# Nanobody variants against a thioredoxin-like fold protein

A phenylalanine on a helix near the N terminus stood out among the polar and basic residues around it. It marked the site examined here on the target, a thioredoxin-like fold domain-containing protein. All structures and outcomes below were predicted by computer, and none was tested at the bench.

Target sequence: MGIPPAKNLFQVKQRAKAILVLMHLEDCPWCHFVINEVFDPMIELKEYTDKLVIRQIEIDSSLALYDFDGSQIDGDVFAHRYNVDFYPTVLLFDARGQLLEKIIGVASEETYWTDLDKLLNKQGIL

Starting nanobody: EVQLLESGGGEVQPGGSLRLSCAASGFTVSDRMMSWYRQAPGKQREWVSVINSDGNTRYAESVKGRFTISRDNAKNTLYLQMSSLRAEDTAVYYCTSADDDDDSEEYIETYWGQGTLVTVKP

Modelled complex:
Amino acid sequence: MGIPPAKNLFQVKQRAKAILVLMHLEDCPWCHFVINEVFDPMIELKEYTDKLVIRQIEIDSSLALYDFDGSQIDGDVFAHRYNVDFYPTVLLFDARGQLLEKIIGVASEETYWTDLDKLLNKQGIL
Amino acid sequence: EVQLLESGGGEVQPGGSLRLSCAASGFTVSDRMMSWYRQAPGKQREWVSVINSDGNTRYAESVKGRFTISRDNAKNTLYLQMSSLRAEDTAVYYCTSADDDDDSEEYIETYWGQGTLVTVKP
């Protein structure tokens, strides 16, 4: 997986137009789908990476991260803060760290990328 | 070698003020994510405040409006100005330093000072 971890969301929001955080679990088939078929390809495409910072949090890891407020937490605390209890979940934030969209699960493999594009366009990011 | 040396702790009356200092060596404070944490007896360690390399600051709700984080880049020193101190502010205060990048795949490595005790007397 080539998606960078959400190591320091406080610093990312200082320089990003929009931030996408993929929240996932290690043993999760739908998480593997969105990683392999959507986000790993997407981070190779300039039309996305020029406008959107894409990061991931593996919730069942104990790796530390800085939240948007500058506090050092882990993925479990982050999930609780944003009321995420189903995986995969994608959170879309603006440059100030305000939550814009929350995409729970995978409604359709066939339309997931297209549906994500629609949300990004709706928010003025693409 | 990275070192963080806190000072300025002590005993103070309620409503009083203290300024904590954290002298850093082995790195430049303005290049790092610098934070204050505290731990009261019998409690979990809690985050107090942060200043990043760009100078952006944030505060825990419990200290907002009473504490100010700052740095002096010429002295390579982090500060925490504490005012309107209350009994619940009694704790050992720790200075921390961590890398400030957001696109590295490397693990966050956080360095901690030894702590300085602040006691707000009843």
């Amino acid at each position: 997986m080539g998606i960078p971890p959400a190591k320091n969301l406080f610093q990312v929001k200082q320089r990003a137009k929009a931030i996408l955080v993929l929240m996932h679990l290690e043993d999760c088939p739908w998480c593997h789908f969105v990683i392999n078929e959507v986000f790993d390809p997407m981070i190779e495409l300039k039309e996305y990476t020029d406008k959107l910072v894409i990061r991931q949090i593996e919730i069942d890891s104990s790796l530390a991260l800085y939240d948007f407020d500058g506090s050092q937490i882990d993925g479990d605390v982050f999930a609780h803060r944003y009321n995420v209890d189903f995986y995969p979940t994608v959170l879309l934030f603006d440059a100030r760290g305000q939550l814009l969209e929350k995409i729970i699960g995978v409604a359709s493999e066939e339309t997931y990328w297209t549906d994500l594009d629609k949300l990004l366009n709706k928010q003025g990011i693409l | 070698e990275v070192q963080l040396l806190e000072s300025g702790g002590g005993e103070v009356q309620p409503g009083g003020s203290l300024r904590l200092s954290c002298a850093a060596s082995g790195f430049t404070v303005s290049d790092r994510m610098m934070s204050w944490y505290r731990q009261a007896p019998g409690k979990q360690r809690e985050w107090v405040s942060v200043i990043n390399s760009d100078g952006n600051t944030r505060y825990a709700e419990s200290v907002k409006g009473r504490f100010t984080i700052s740095r002096d880049n010429a002295k390579n020193t982090l500060y925490l100005q504490m005012s309107s101190l209350r009994a619940e502010d009694t704790a050992v205060y720790y200075c921390t330093s961590a890398d400030d990048d957001d696109d590295s795949e490397e693990y966050i490595e956080t360095y901690w000072g030894q702590g300085t005790l602040v006691t707000v007397k009843p």

Residues were numbered sequentially along each chain, not by an antibody scheme. Each trial was made on the current lead, the best design up to that point, and compared with it.

## Trial 1: A98Y/D101A

With A98Y/D101A in CDR3, the nanobody came out behind the starting design in the prediction. The pair added a bulky ring and removed a negative charge. Neither design could be placed reliably on the target, so no contact explained the difference, and the starting design remained the current lead.

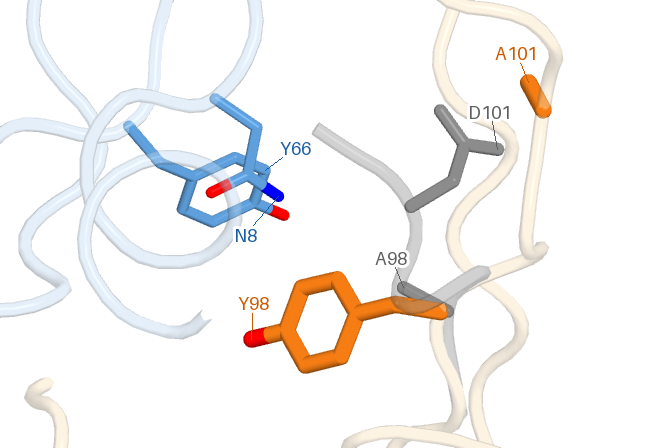
A98Y/D101A near target N8 and Y66, with the old binder laid onto the new pose, old side chains in gray, new ones in orange and target residues in blue. Here and below, any dashes link polar atoms that lie close in one sampled model; the text follows the consensus of the predictions, so the two can differ.

## Trial 2: Y107P

Y107P, also in CDR3, brought a large predicted gain. The nanobody now took up a well-defined position, with P107 resting against target L63. Proline restricts the backbone and offers a compact nonpolar surface suited to a leucine, so it may have both shaped the loop and fitted where tyrosine could not. This variant became the current lead.

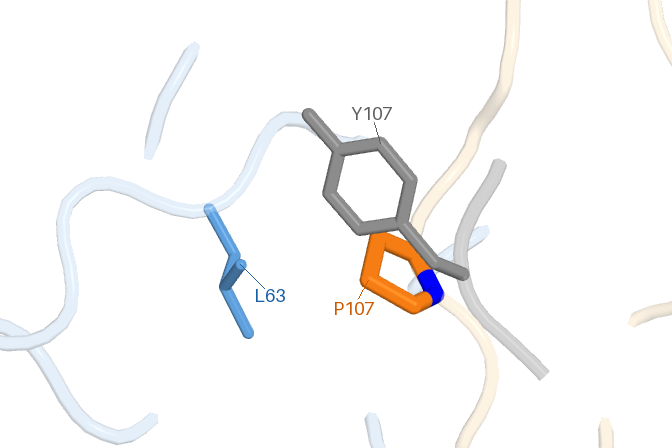
Y107P beside target L63.

## Trial 3: N56D/D100N

Predicted affinity fell with N56D/D100N, and the pair was dropped. In CDR2, N56 had lain against target Q14 and hydrogen-bonded to it, whereas D56 only grazed target F10 and Q14. In CDR3, D100 had made a backbone hydrogen bond to target N8 and had both packed against and hydrogen-bonded to target Q11. N100 scarcely reached either, and binder I108 also lost contact with target A64. Both changes preserved size while altering charge and hydrogen bonding, and either could have caused the loss.

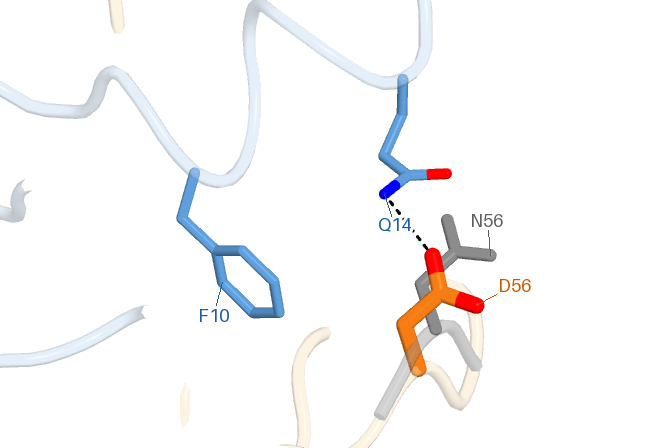
N56D beside target F10 and Q14.

## Trial 4: M33Q/S104E

M33Q/S104E gave a large predicted loss and was not kept. In the current lead, M33 of CDR1 lay against target F10 and Y66, and S104 of CDR3 hydrogen-bonded to target K7. The variant had no dependable placement. A polar amide may have suited the two aromatic rings poorly, or glutamate may have been too long to replace the serine.

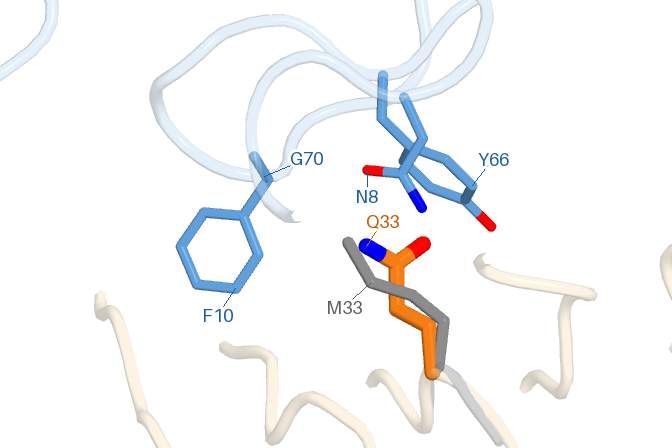
M33Q laid onto the earlier design's pose, near target N8, F10, Y66 and G70.

## Trial 5: S53T

The CDR2 variant S53T was predicted to bind far more weakly and was set aside. S53 had only brushed target Q11, yet with threonine the model no longer settled on a binding position. So slight a contact did not explain the result, though the branched side chain might have disturbed the loop.

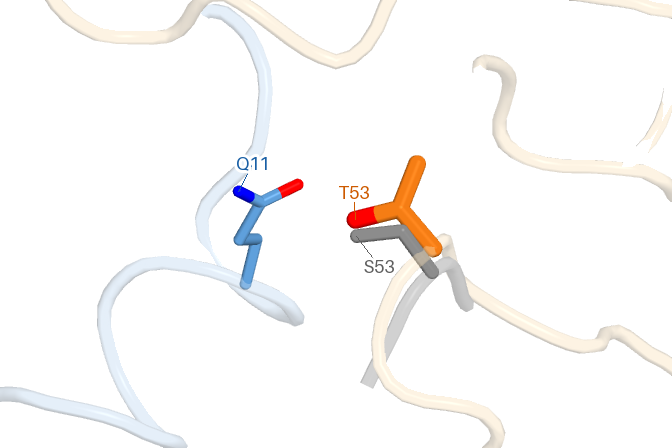
S53T beside target Q11.

## Trial 6: D100R/S104N

With D100R/S104N in CDR3, predicted affinity fell sharply, and the current lead stood. D100 had hydrogen-bonded to target N8 and Q11, and S104 to target K7, but the variant's position was too uncertain to show replacements. A long, positive arginine close to the target's lysine was a plausible problem, although its effect could not be separated from that of S104N.

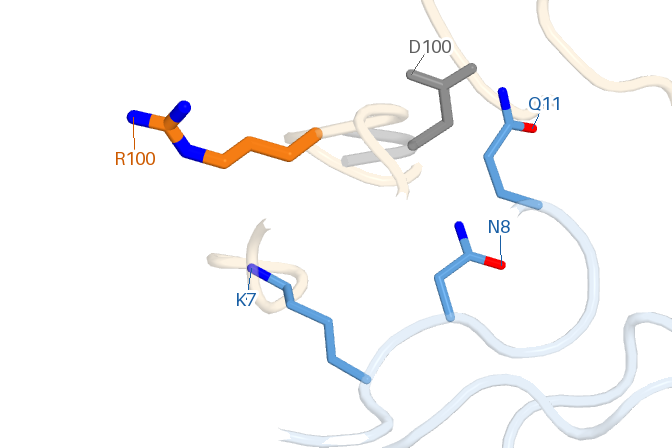
D100R laid onto the earlier design's pose, near target K7, N8 and Q11.

## Trial 7: D102S

D102S in CDR3 produced a predicted loss and was not carried forward. The aspartate had formed salt bridges with target R15 and R55, packed against target Q11 and V12, and made a backbone hydrogen bond to target R55. Serine kept only that backbone bond. Among other shifts, binder D103 picked up a salt bridge to target R55, which evidently did not compensate. The two arginines appeared to favor a negative charge at position 102 itself.

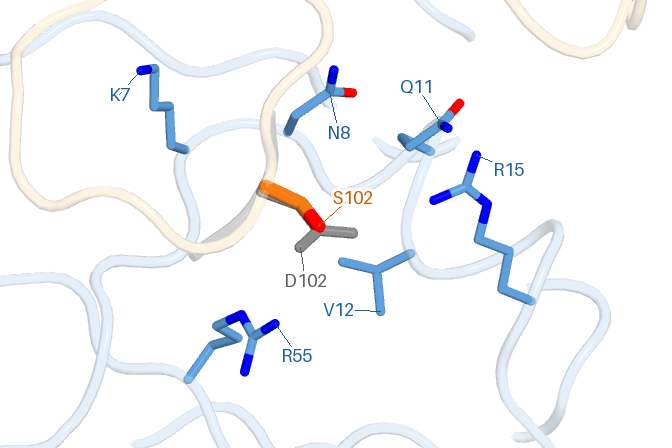
D102S among target Q11, V12, R15 and R55.

## Trial 8: N56D/R58D

The CDR2 pair N56D/R58D came out ahead in the prediction. R58 had touched target F10 while holding its positive charge close to target K13. D58 kept the ring contact without that pairing of like charges. D56 gave up the hydrogen bond to target Q14 but lay against both that residue and target F10. Relief of repulsion was a reasonable explanation, though R58D was never tried alone. Both changes entered the current lead.

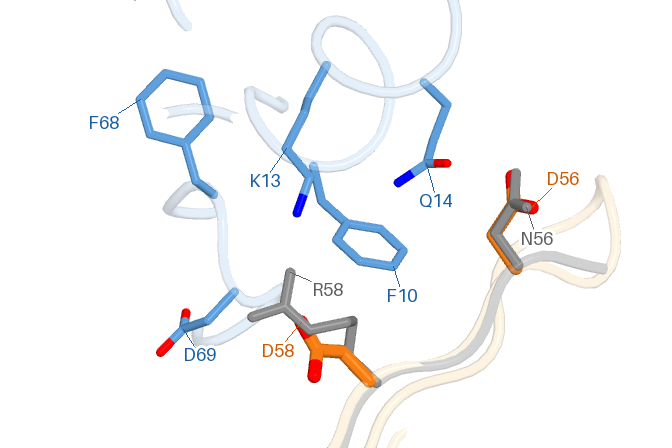
N56D/R58D near target F10, K13, Q14 and D69.

## Trial 9: M33F

Predicted affinity rose with M33F in CDR1. Methionine had reached target F10 and Y66, and phenylalanine kept both while extending to target N8 and Q11. A broad, rigid ring probably filled the space beside the two target aromatics better than a flexible chain. Around target Q11, binder N52 gained packing and D100 gained hydrogen bonds, while D54 lost its bond. F33 was carried forward.

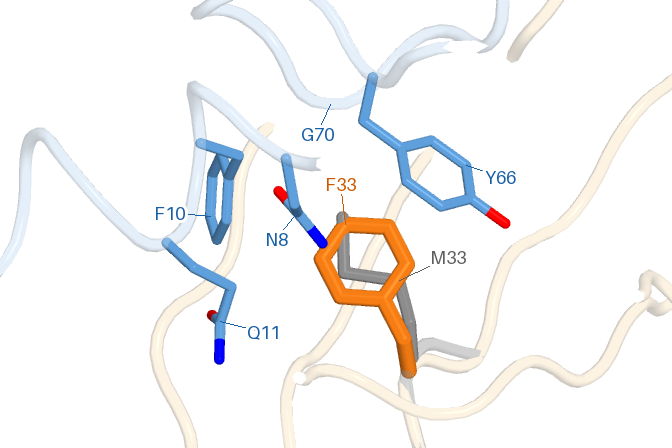
M33F among target N8, F10, Q11 and Y66.

## Trial 10: I108P

The CDR3 variant I108P was predicted to bind more weakly, so isoleucine stayed. I108 had spanned target K7, A64, L65 and Y66, and proline no longer reached L65. Binder T110 gained a hydrogen bond to target Y66, while D100 lost its packing against target Q11. Unlike its neighbor at 107, this position seemed to need more reach or backbone freedom than proline allowed.

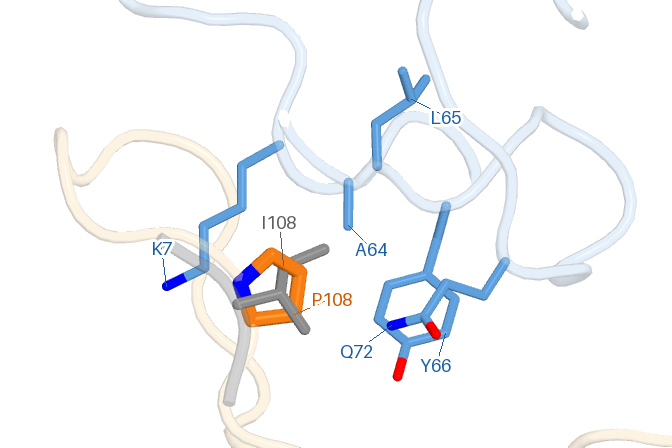
I108P near target K7, A64, L65 and Y66.

## Trial 11: F33L

F33L came out far behind in the prediction and was discarded. Leucine held on to target Y66 but lost target N8, F10 and Q11. Binder N52 and D100 also lost interactions with target Q11, and new hydrogen bonds from binder D54, D100 and D101 did not make up the difference. Hydrophobicity alone was apparently insufficient at position 33: phenylalanine and methionine had each bridged both target rings, and the shorter, branched leucine did not.

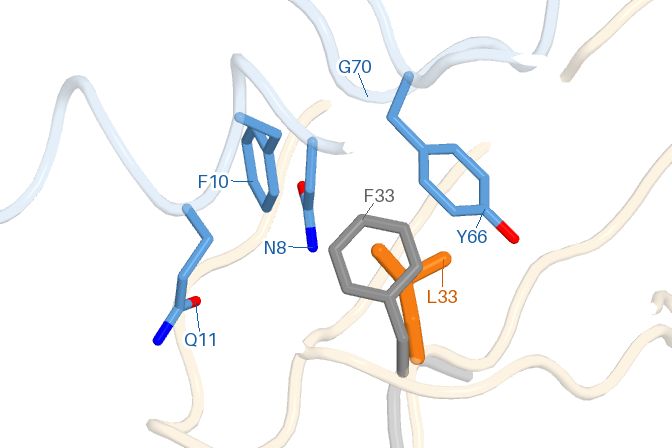
F33L among target N8, F10, Q11 and Y66.

## Trial 12: D58N/E105R

D58N/E105R yielded a predicted gain. In the current lead, D58 of CDR2 only skimmed target F10, K13 and D69, whereas N58 packed against F10 and hydrogen-bonded to the backbone of D69. In CDR3, E105 had hardly met target M1 and P5, while R105 lay against target G2 and bonded to the backbone of G2 and I3. Both new side chains could donate hydrogen bonds to backbone carbonyls, which carboxylates cannot, but their shares of the gain were unknown. Binder D100 and D103 lost some packing, and the pair joined the current lead.

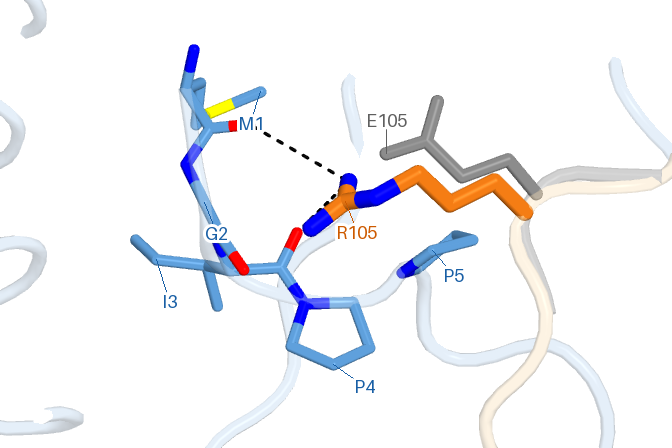
E105R beside target M1, G2, I3, P4 and P5.

## Trial 13: F33L/T110Q

Predicted affinity fell steeply with F33L/T110Q, and neither change was kept. Leucine again touched only target Y66. In CDR3, Q110 preserved threonine's hydrogen bond to target Q72, although framework residue Y37 of the binder lost its bond to that residue's backbone. Since F33L alone had caused a large predicted loss, it probably accounted for much of this one.

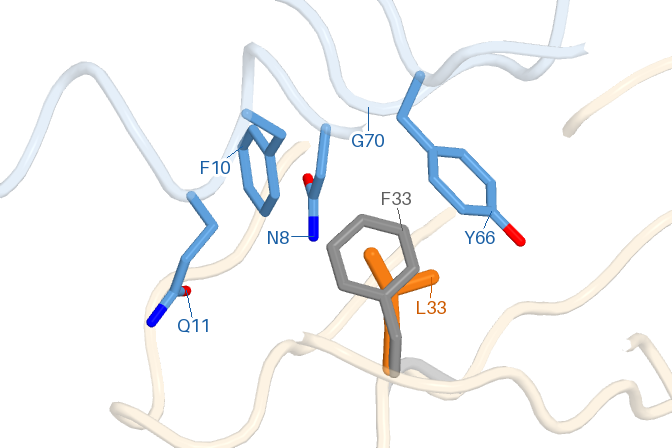
F33L with target N8, F10, Q11, Y66 and G70.

## Trial 14: F33R/R105E

The F33R/R105E variant was predicted to bind far more weakly, leaving the current lead in place. No trustworthy complex emerged. One change put a charge where F33 had nestled against target F10 and Y66, and the other removed the arginine that bonded to the backbone of target G2 and I3. Earlier leads had docked with E105, which made F33R the likelier cause.

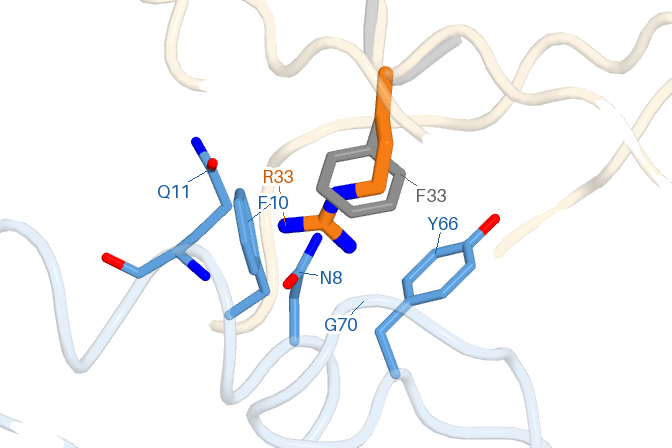
F33R laid onto the earlier design's pose, near target N8, F10, Q11 and Y66.

## Trial 15: D101L/D103L

D101L/D103L in CDR3 led to a large predicted loss and was dropped. D101 had lain along target K7 and formed a salt bridge with it, but L101 made only glancing contact. L103 packed against target P4, which D103 had merely brushed. Binder N52 and D100 also lost interactions with target Q11. The added nonpolar contact seemed a poor trade for the charge pairing, though neither leucine was tested separately.

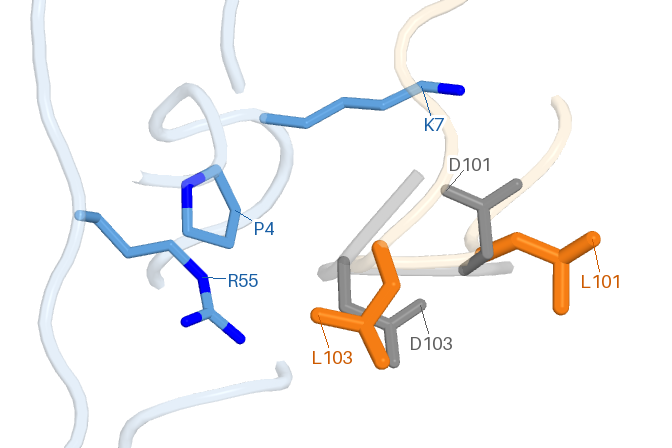
D101L/D103L near target P4, K7 and R55.

## Trial 16: V50Y/D102I

V50Y/D102I finished far behind the current lead in the prediction and went no further. V50 in CDR2 had touched target F10, and D102 had paired with target R15 and R55. The variant could not be positioned with confidence. Isoleucine removed the charge that D102S had suggested was useful, and tyrosine may also have crowded the target's phenylalanine.

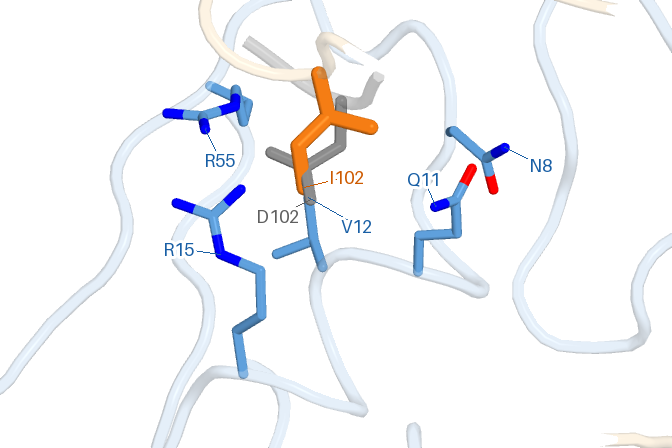
D102I among target Q11, V12, R15 and R55.

## Trial 17: D56I/R105I

D56I/R105I left predicted affinity about level, and the current lead was retained. I56 lay against target F10 and Q14 as aspartate had. I105 lost arginine's hydrogen bonds and only grazed target G2 through P5, while binder D100 regained packing against target Q11. Either both positions were tolerant or opposing effects cancelled. In this setting, the hydrogen bonds from R105 appeared dispensable.

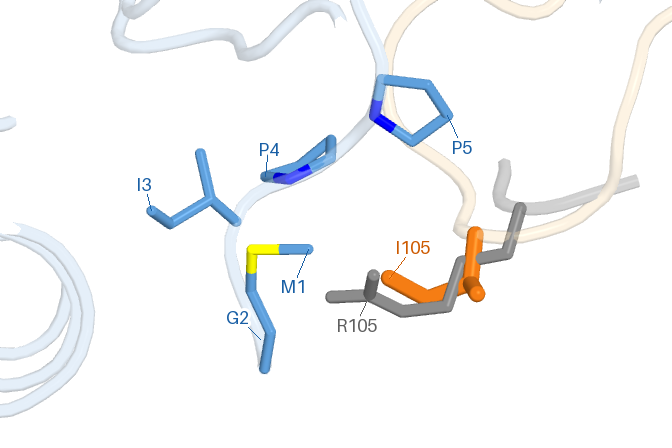
R105I beside target M1, G2, I3, P4 and P5.

## Trial 18: F33R/N52D

With F33R/N52D, predicted affinity fell by a wide margin, and the pair was rejected. R33 hydrogen-bonded to target N8 and still touched target Y66, but no longer covered target F10 or Q11. In CDR2, D52 kept target F10 while losing asparagine's packing and hydrogen bond with target Q11. Binder Y37, W47 and A98 lost contacts too, despite a few gains elsewhere. Two new charges probably suited this partly aromatic patch poorly, though neither could be blamed alone.

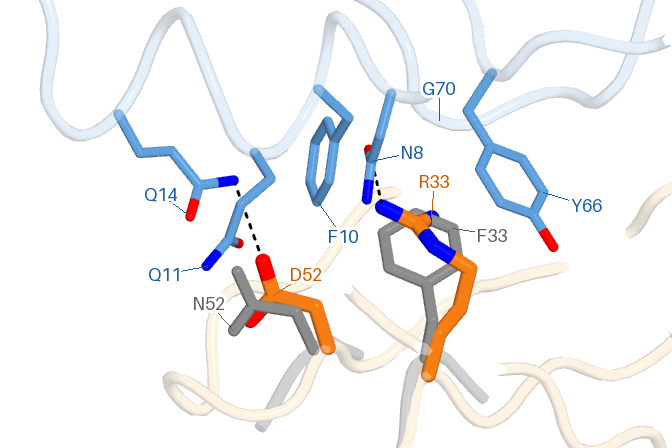
F33R/N52D near target N8, F10, Q11, Q14 and Y66.

## The final design

The best design was the lead from trial 12, which was predicted to bind far more tightly than the start. It carried M33F/N56D/R58N/E105R/Y107P.

Final sequence: EVQLLESGGGEVQPGGSLRLSCAASGFTVSDRFMSWYRQAPGKQREWVSVINSDGDTNYAESVKGRFTISRDNAKNTLYLQMSSLRAEDTAVYYCTSADDDDDSREPIETYWGQGTLVTVKP

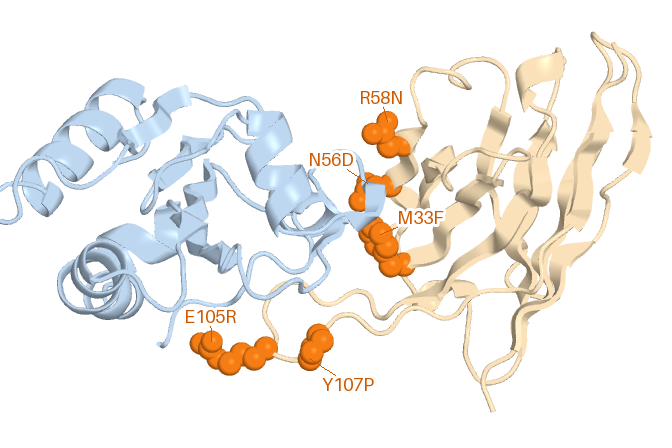
The whole final complex, with the target in pale blue, the binder in pale orange and side chains that differ from the start as orange spheres.

## What this target wanted from a binder

The predictions favored an aromatic ring at binder position 33, spanning target F10 and Y66 and reaching N8 and Q11. Binder V50, N52, D56 and N58 surrounded target F10, while framework Y37 and W47 met the target's D69 to Q72 stretch. In CDR3, the favored pair was proline at 107 against target L63 and isoleucine at 108 along target A64 to Y66.

The target's basic residues were best matched by an acidic CDR3, with D102 facing target R15 and R55, and D99 and D101 facing target K7. Binder N52 and D100 supplied hydrogen bonds to target Q11, and S104 to target K7. Asparagine at 58 and arginine at 105 were favored as a pair, although positions 56 and 105 together accepted isoleucine.

Single changes argued against leucine at 33, threonine at 53, serine at 102, tyrosine at 107 and proline at 108. With less certainty, paired changes argued against polar or charged side chains at 33, bulk at 50, a positive charge at 58 near target K13, larger residues at 104, and removing the acids at 100 and 101.